The target is a cupin domain-containing protein from Campylobacterales, or possibly one domain of it.

Target sequence: MNIFENLNIPKVGENFEALYEKDGILIERIISSDTPDIKEYSQPYDEWLVLLKGEATLEINHEMILLEVGDTKLIKKDTPHKVISTKKGTIWLCIHLKNR

Starting antibody Fv, numbered sequentially along each chain: VH: QVQLLESGGKLVKPGGSLRLSCAASGFKFRHLMSIWIRQAPGKGLEWISYIFNGSDYAIYADSLMGRFTISRDNAKNSLYLQMNSLRTEDTAVYYCARRPARSIKHRSSSEDYMHWGQGTLVTVSS VL: DIVMTQSPLSLPVTPGEPASISCRSSQSLLNYFGNNSVEWYLQKPGQSPQLLIYLASNRDSGVPDRFSGSGSGTDFTLKISRVEAEDAGVYYCMQSLFTRLTFGGGTKVEIK

Co-folded model of the target and the binder:
């Protein structure tokens, strides 16, 4: 599978595609529209992400942070975060570390 | 040159409504937070609202009790504050401000700071 | 919300003497890069606030070197090594870590 191919860019919000899920590890490809679903997330586990294409602005633990291509972020468990703005067709890789 | 100019402040009776405007120019950043801050006579500074220029997402100080609405018009490079159900305690100088969202790739520079307008006076009195 | 506690509230100073203003936050102000998201402003009568110090310790362009900021985490200090008449006004600290900005209560510096 090529992470940059077979994209379904949603009209609104984000599309989530599980790429791997075993032993408490979930790896997702996320594809954003230009109208993200501004929803607060707070997971009971650590989440690591990298932005592979496009750009995004997040509010993480109440701090507004711009992410560009190649930027990574570890979001520690129980940290509130929201996707505030995304460029159309933004591609994220996200790793959920559910057993640590 | 970065400039912010507020307008629309005037004397209003309690229970009335008023719309403030802020014209902005000279900003190089695309990812700006636009902010309203007020200062009652003889008092300190109070943040009241922000809106991100890439989104309709807005946040308000709890003290406003849902009476104010922030909005933006990116084509006119303008910020607005709609104030309803005004009370005497809303009497203040209202400042428009802007600052960029913090980039994860960049260390801070002088351009990362808040830029202030000159303020516009709103007086709520009988 | 992050509470910013500033002291003293009033600071009468003889010209040429040092001045020190304290600001304490209810939680750490370290941002993603490990920098303290604290700014210091001077507001002269009839004017908007003017930036003096950013990231706790960096002077803005054109700010005299008699102004210095220090501190880390929750405790921050603005110092004026030798106060001049033009330094009179109200000083505010502000945290910019959270988008919900909060200010200290202000310190009125008066020249005796």

All structures and binding outcomes here come from computed predictions, not from measurements.

The first mutant changes heavy Phe52 to Leu. The phenylalanine lies against target Thr57, Ile84 and Ser85. The replacement is predicted to be tolerated, and the starting Fv remains the working design. Leucine keeps Ile84 and trades the other two for Met64, which suggests that this spot does not need an aromatic ring.

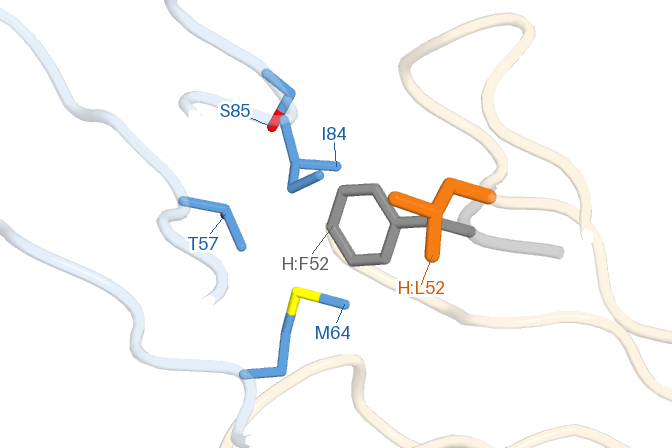
Heavy Phe52 to Leu near target Thr57, Met64, Ile84 and Ser85, with the old side chain gray, the new one orange and the target blue. Each close-up shows one of several predicted models, with close polar atoms joined by dashes; a bond that most other predictions lack is treated as absent in the text.

The next mutant combines heavy Tyr50 to Trp, Ser55 to Asp and Tyr57 to Ile with light Phe98 to Leu. On the target, Tyr50 touches Met64, Ser55 hydrogen bonds to the Ile84 backbone, and Phe98 meets His62. Heavy Tyr57 covers target Ile38, Lys82 and Ile84 and hydrogen bonds to Glu59 and Lys82. The modelled interface deteriorates. No reliable pose emerges, so the cause cannot be traced.

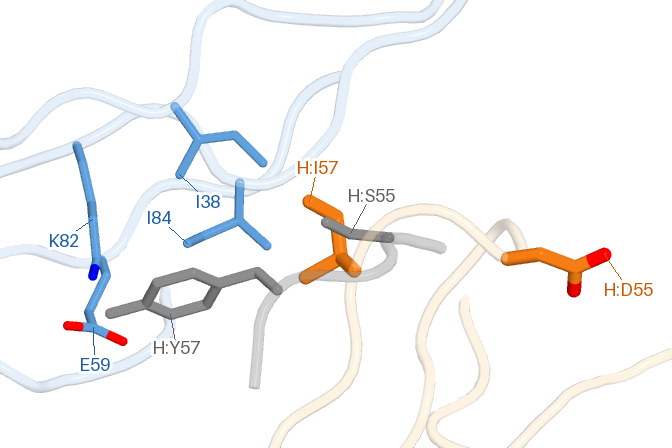
Heavy Tyr57 to Ile and Ser55 to Asp, with target Ile38, Glu59, Lys82 and Ile84.

Heavy Tyr57 to Glu and light Phe98 to Thr remove the rings from the target's Ile84 patch and His62. The pair is predicted to be damaging, and again the placement is uncertain. A carboxylate beside target Glu59 could be unfavorable, but either replacement may be responsible.

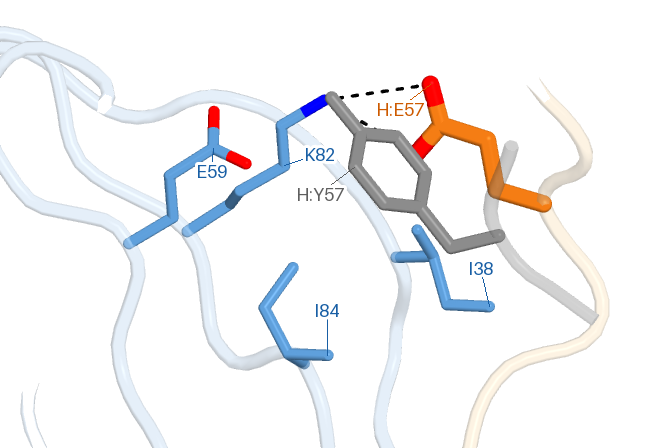
Heavy Tyr57 to Glu, with target Ile38, Glu59, Lys82 and Ile84.

Heavy Arg102 to Leu alters a CDR-H3 residue that forms a salt bridge with target Glu63 and main-chain hydrogen bonds with Met64 and Leu66. The modelled interface improves, and this becomes the working design. Leucine keeps the main-chain bonds, while heavy Ala101 reaches target Met64 and the light Tyr32 backbone bonds to Glu63. The salt bridge is dispensable, and removing the long arginine may let its neighbors settle closer.

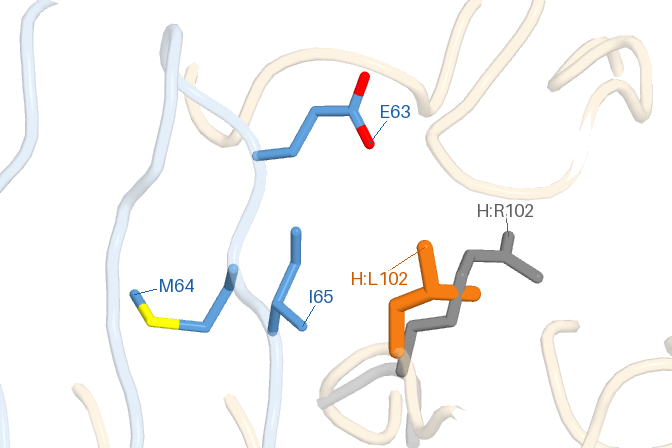
Heavy Arg102 to Leu beside target Glu63, Met64 and Ile65.

Heavy Ala101 to Ile comes with light Tyr32 to Leu and Phe98 to Lys. The alanine touches target Met64, the tyrosine meets Glu63, Ile65, Thr72 and Lys73, and the phenylalanine rests on His62. The set is predicted to be advantageous and is carried forward. Heavy Ile101 spans target Met64, Ile65 and Leu66, light Leu32 keeps Ile65, and light Lys98 adds a hydrogen bond to the Asn61 backbone while retaining His62. Fuller coverage of the hydrophobic strand plausibly helps, although the three contributions cannot be separated.

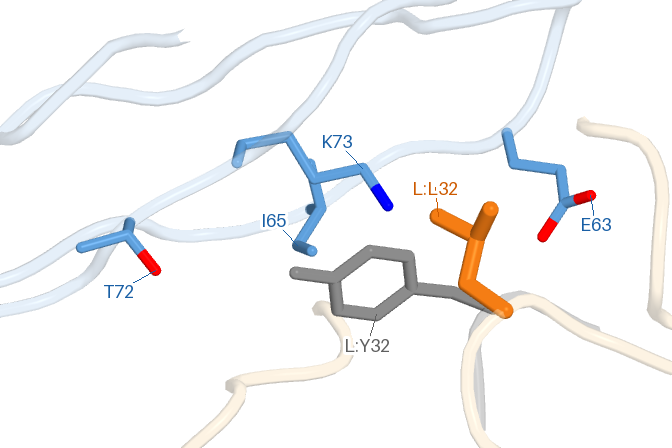
Light Tyr32 to Leu, with target Glu63, Ile65, Thr72 and Lys73.

Next come heavy Ser55 to Asp, heavy Ser103 to Glu and light Lys98 to Leu. Ser55 now only grazes target Ile38 and Ile84, Ser103 touches Leu66, and Lys98 holds Asn61 and His62. The modelled interface deteriorates sharply. There is no dependable pose to inspect, but adding two acids and removing a lysine may suit this glutamate-rich surface poorly.

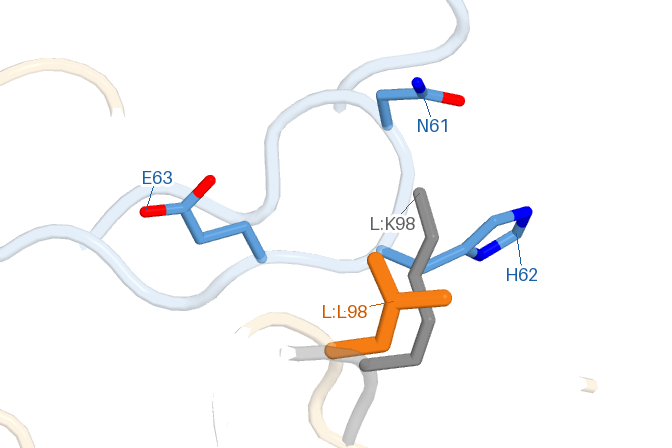
Light Lys98 to Leu near target Asn61, His62 and Glu63.

Heavy Tyr57 to Trp enlarges the ring that lies on target Ile38, Glu59, Lys82 and Ile84 and hydrogen bonds to the charged pair. This is predicted to be tolerated, and the working design keeps tyrosine. Tryptophan loses both bonds but still covers Ile38, Glu59 and Ile84, so its broad face may compensate in this setting.

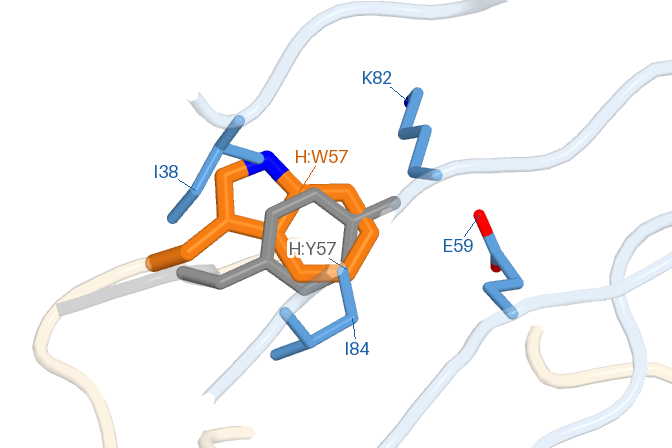
Heavy Tyr57 to Trp, with target Ile38, Glu59, Lys82 and Ile84.

Another mutant joins heavy Ser34 to Asp, Gly54 to Lys and Ile104 to Arg with light Leu97 to Val. Ser34 has no persistent contact, Gly54 brushes target Ser85, Ile104 lies against Ile65, Leu67 and Asp71, and Leu97 touches Glu63. The modelled interface improves, and all four enter the working design. Heavy Arg104 forms a salt bridge with target Asp71, and heavy Lys105 gains one with Glu68. The other new side chains make little or no contact, so charge pairing is the likeliest explanation, though it is not isolated.

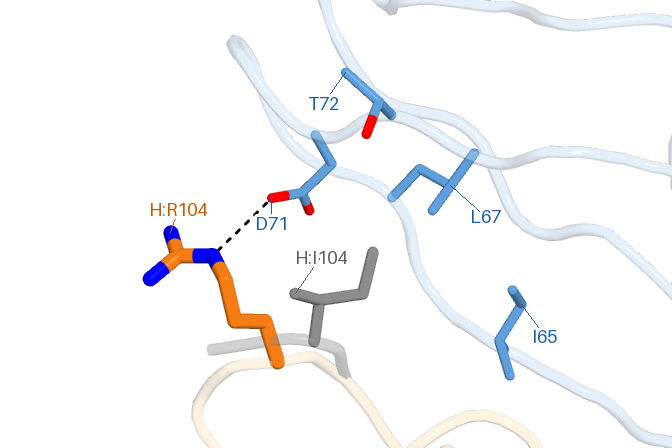
Heavy Ile104 to Arg, with target Ile65, Leu67, Asp71 and Thr72.

Heavy Leu102 to Ile is combined with light Leu32 to Ile, Val97 to Ile and Thr99 to Ser. Leu102 bonds to the target Leu66 backbone, Leu32 covers Ile60, Glu63 and Ile65, and Val97 skims His62 and Glu63. Thr99 hydrogen bonds to target Glu59 and the His62 backbone and touches Met64. Conservative as they are, these replacements are predicted to be damaging. Light Ile32 retains only target Ile65, and light Ser99 loses Glu59 and Met64, suggesting that exact side-chain shape matters here.

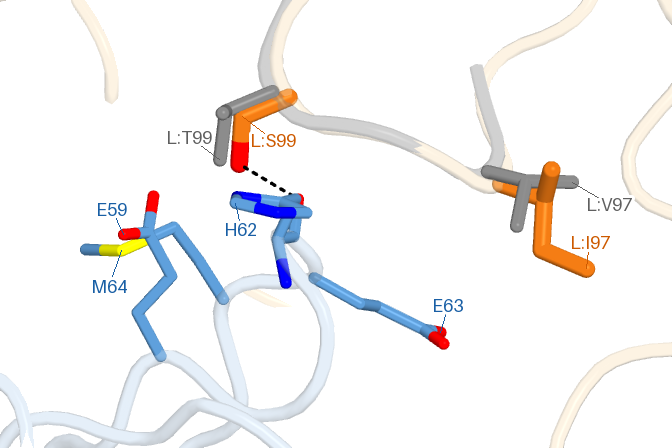
Light Thr99 to Ser and Val97 to Ile, with target Glu59, His62, Glu63 and Met64.

Heavy Lys105 to Arg changes the salt-bridge partner of target Glu68. The modelled interface is essentially unchanged, and lysine stays. Arginine makes the same bridge, so either cation seems to serve.

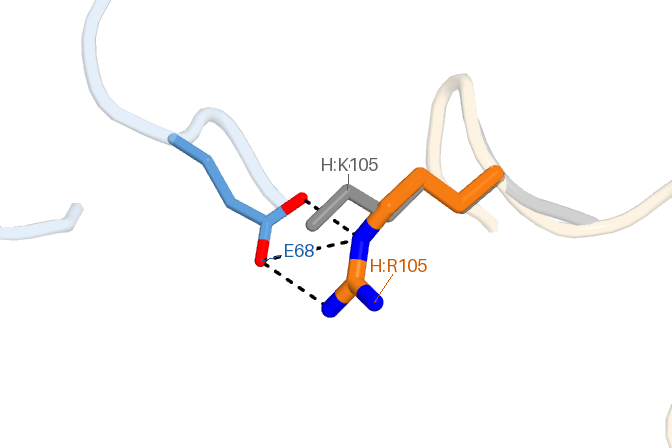
Heavy Lys105 to Arg beside target Glu68.

Heavy Phe52 to Glu is paired with heavy Tyr113 to Ser. The phenylalanine now touches target Thr57, Met64 and Ile84, while the tyrosine has no lasting contact. The pair is predicted to be advantageous and joins the working design. Glu52 still lies against Met64 and Ile84, heavy Ser55 recovers its bond to the Ile84 backbone, and heavy Lys105 lets go of Glu68. These contacts do not clearly explain the gain, which could come from either replacement.

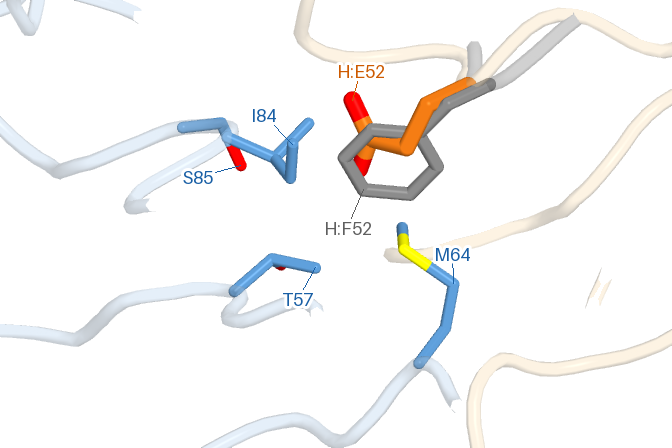
Heavy Phe52 to Glu, with target Thr57, Met64, Ile84 and Ser85.

Heavy His31 to Met and Lys54 to His accompany light Phe33 to Tyr and Val97 to His. His31 hydrogen bonds to target Glu55 and touches Leu66, and Phe33 rests on Ile65. Lys54 is only just in reach of target Ser85, as Val97 is of His62 and Glu63. The modelled interface deteriorates. Methionine keeps the packing but loses the Glu55 bond, a possible cost that a new bond from light His97 to Glu63 and the restored Glu68 bridge apparently fail to offset.

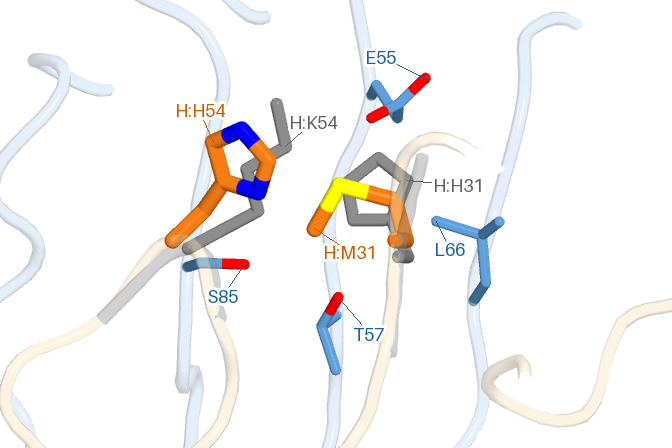
Heavy His31 to Met and Lys54 to His, with target Glu55, Thr57, Leu66 and Ser85.

Heavy Tyr57 to Trp returns on the updated working design, where tyrosine still covers the target's Ile84 patch and bonds to Glu59 and Lys82. This time it is predicted to be damaging. Tryptophan again gives up both bonds and now also touches target Met64. The same replacement was neutral earlier, so its cost seems to depend on the surroundings, perhaps including the change at nearby heavy position 52.

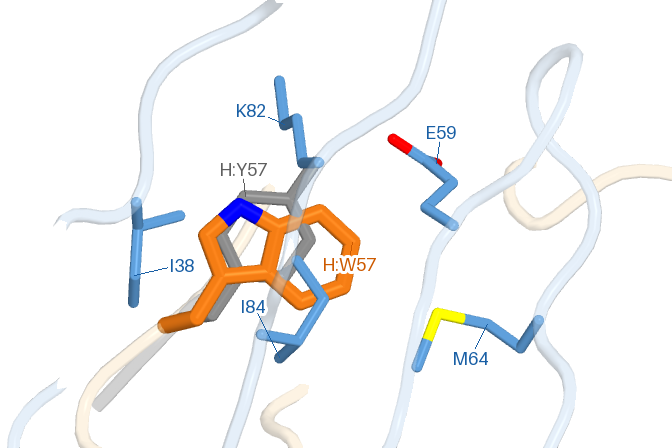
Heavy Tyr57 to Trp, with target Ile38, Glu59, Met64, Lys82 and Ile84.

Heavy Ser55 to Gln comes with light Asn31 to Thr, Phe33 to Glu and Val97 to Leu. The serine bonds to the target Ile84 backbone, the phenylalanine covers Ile65, and the other two lie at the fringe near Glu63. The mutant is predicted to be severely damaging. Heavy Gln55 shifts to target Ile38, light Glu33 leaves Ile65, and heavy Arg104 loses Asp71, although heavy Arg107 picks up Glu63. Losses at several separate points probably add up.

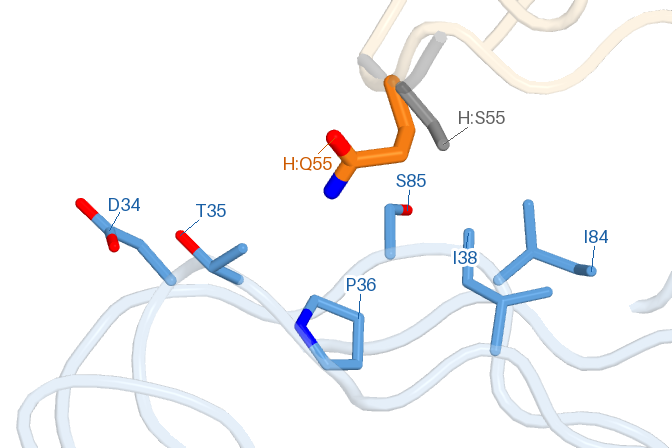
Heavy Ser55 to Gln near target Pro36, Ile38, Ile84 and Ser85.

Heavy Ser55 to Tyr, Tyr57 to Asn and Leu102 to Tyr are tried with light Phe33 to Tyr. The first two hold the target's Ile84 patch, Leu102 pairs with the Leu66 backbone, and Phe33 touches Ile65. The modelled interface deteriorates greatly. The latter two contacts survive, but heavy Tyr55 moves to target Glu55, Ser85 and Thr86, while heavy Asn57 reaches only Ile84. Abandoning target Ile38, Glu59 and Lys82 is a likely cost.

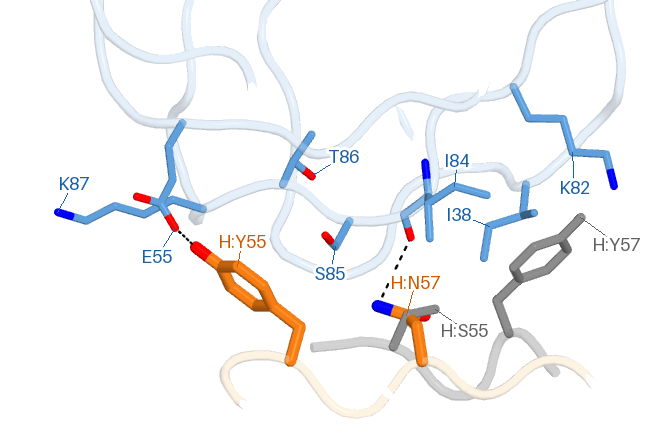
Heavy Tyr57 to Asn and Ser55 to Tyr, with target Ile38, Glu55, Lys82, Ile84, Ser85 and Thr86.

Heavy Tyr57 to Phe and Ile101 to Leu go with light Phe33 to Tyr and Thr99 to Val. Tyr57 and Thr99 both hydrogen bond to target Glu59, Ile101 covers Thr57 and Met64 through Leu66, and Phe33 sits on Ile65. The combination is predicted to be damaging. With both hydroxyls gone, neither position bonds to Glu59, and the Lys82 bond disappears too. Heavy Leu101 also misses target Met64 and Ile65, so polar and packing losses may both contribute.

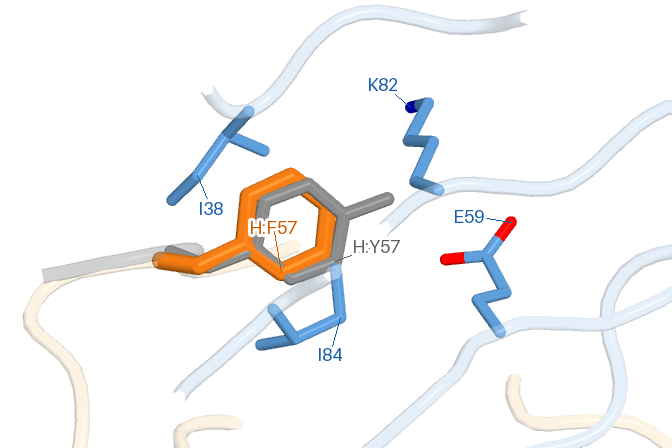
Heavy Tyr57 to Phe, with target Ile38, Glu59, Lys82 and Ile84.

Light Asn31 to Leu, Leu32 to Thr and Lys98 to Ile form another mutant. Asn31 brushes target Glu63, Leu32 spans Ile60, Glu63, Ile65 and Lys73, and Lys98 engages Asn61 and His62. The modelled interface deteriorates markedly. Threonine adds a hydrogen bond to Glu63 but loses Ile60 and Lys73, and isoleucine cannot bond to the Asn61 backbone. Both losses plausibly loosen the light chain's hold.

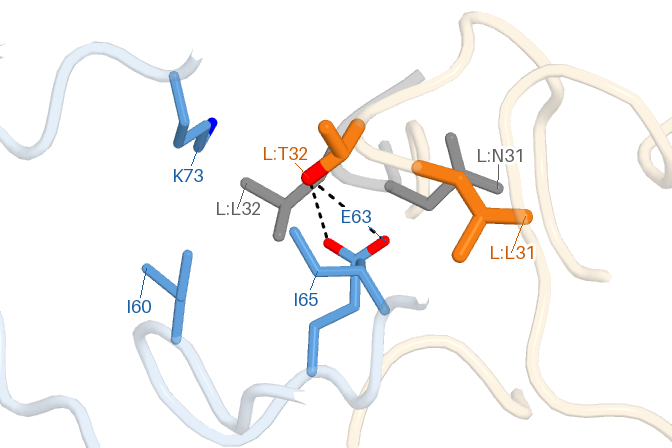
Light Leu32 to Thr and Asn31 to Leu, with target Ile60, Glu63, Ile65 and Lys73.

The best design overall is the one reached with heavy Phe52 to Glu and Tyr113 to Ser. It also carries heavy Asp34, Lys54, Ile101, Leu102 and Arg104, and light Leu32, Val97 and Lys98. Its interface is confidently modelled and is predicted to be far better than the starting one.

Final sequence: VH: QVQLLESGGKLVKPGGSLRLSCAASGFKFRHLMDIWIRQAPGKGLEWISYIENKSDYAIYADSLMGRFTISRDNAKNSLYLQMNSLRTEDTAVYYCARRPILSRKHRSSSEDSMHWGQGTLVTVSS VL: DIVMTQSPLSLPVTPGEPASISCRSSQSLLNLFGNNSVEWYLQKPGQSPQLLIYLASNRDSGVPDRFSGSGSGTDFTLKISRVEAEDAGVYYCMQSVKTRLTFGGGTKVEIK

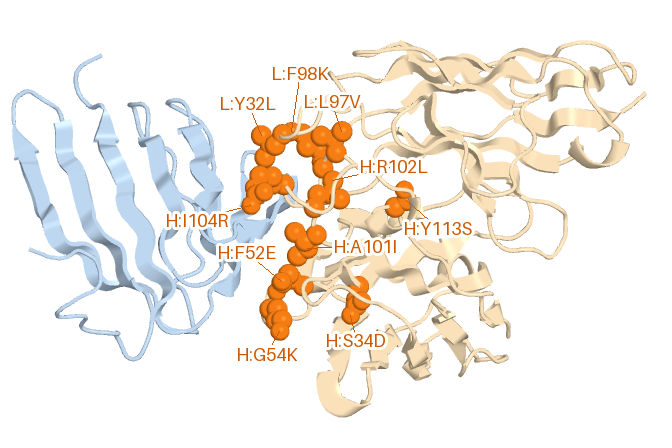
The final complex, with the target pale blue, the binder pale orange and side chains that differ from the start as orange spheres.

The predictions favor a binder that grips the target's His62 to Leu66 stretch through main-chain hydrogen bonds, from light Thr99 and heavy Leu102, and covers its hydrophobic side chains with heavy Ile101, light Leu32 and light Phe33. Leucine is preferred to arginine at heavy 102. On the adjoining Ile84 patch they favor a small serine at heavy 55 and tyrosine at heavy 57, whose ring packs while its hydroxyl reaches target Glu59 and Lys82. Around the edges, the favored designs offer hydrogen-bond donors and cations: heavy His31 to target Glu55, heavy Arg104 to Asp71, and light Lys98 to the Asn61 backbone. Heavy 52 and 105 allow some variation.

The modelled results argue against removing the hydroxyls that face target Glu59, enlarging heavy Ser55, exchanging light Lys98 for an aliphatic residue, or reshaping the well-fitted isoleucine and leucines. Acids at heavy 55, 57 and 103 and light 33 appear only in poorer mutants, although heavy 52 accepts one. Most of these warnings come from combined replacements, so they are less certain for any single position.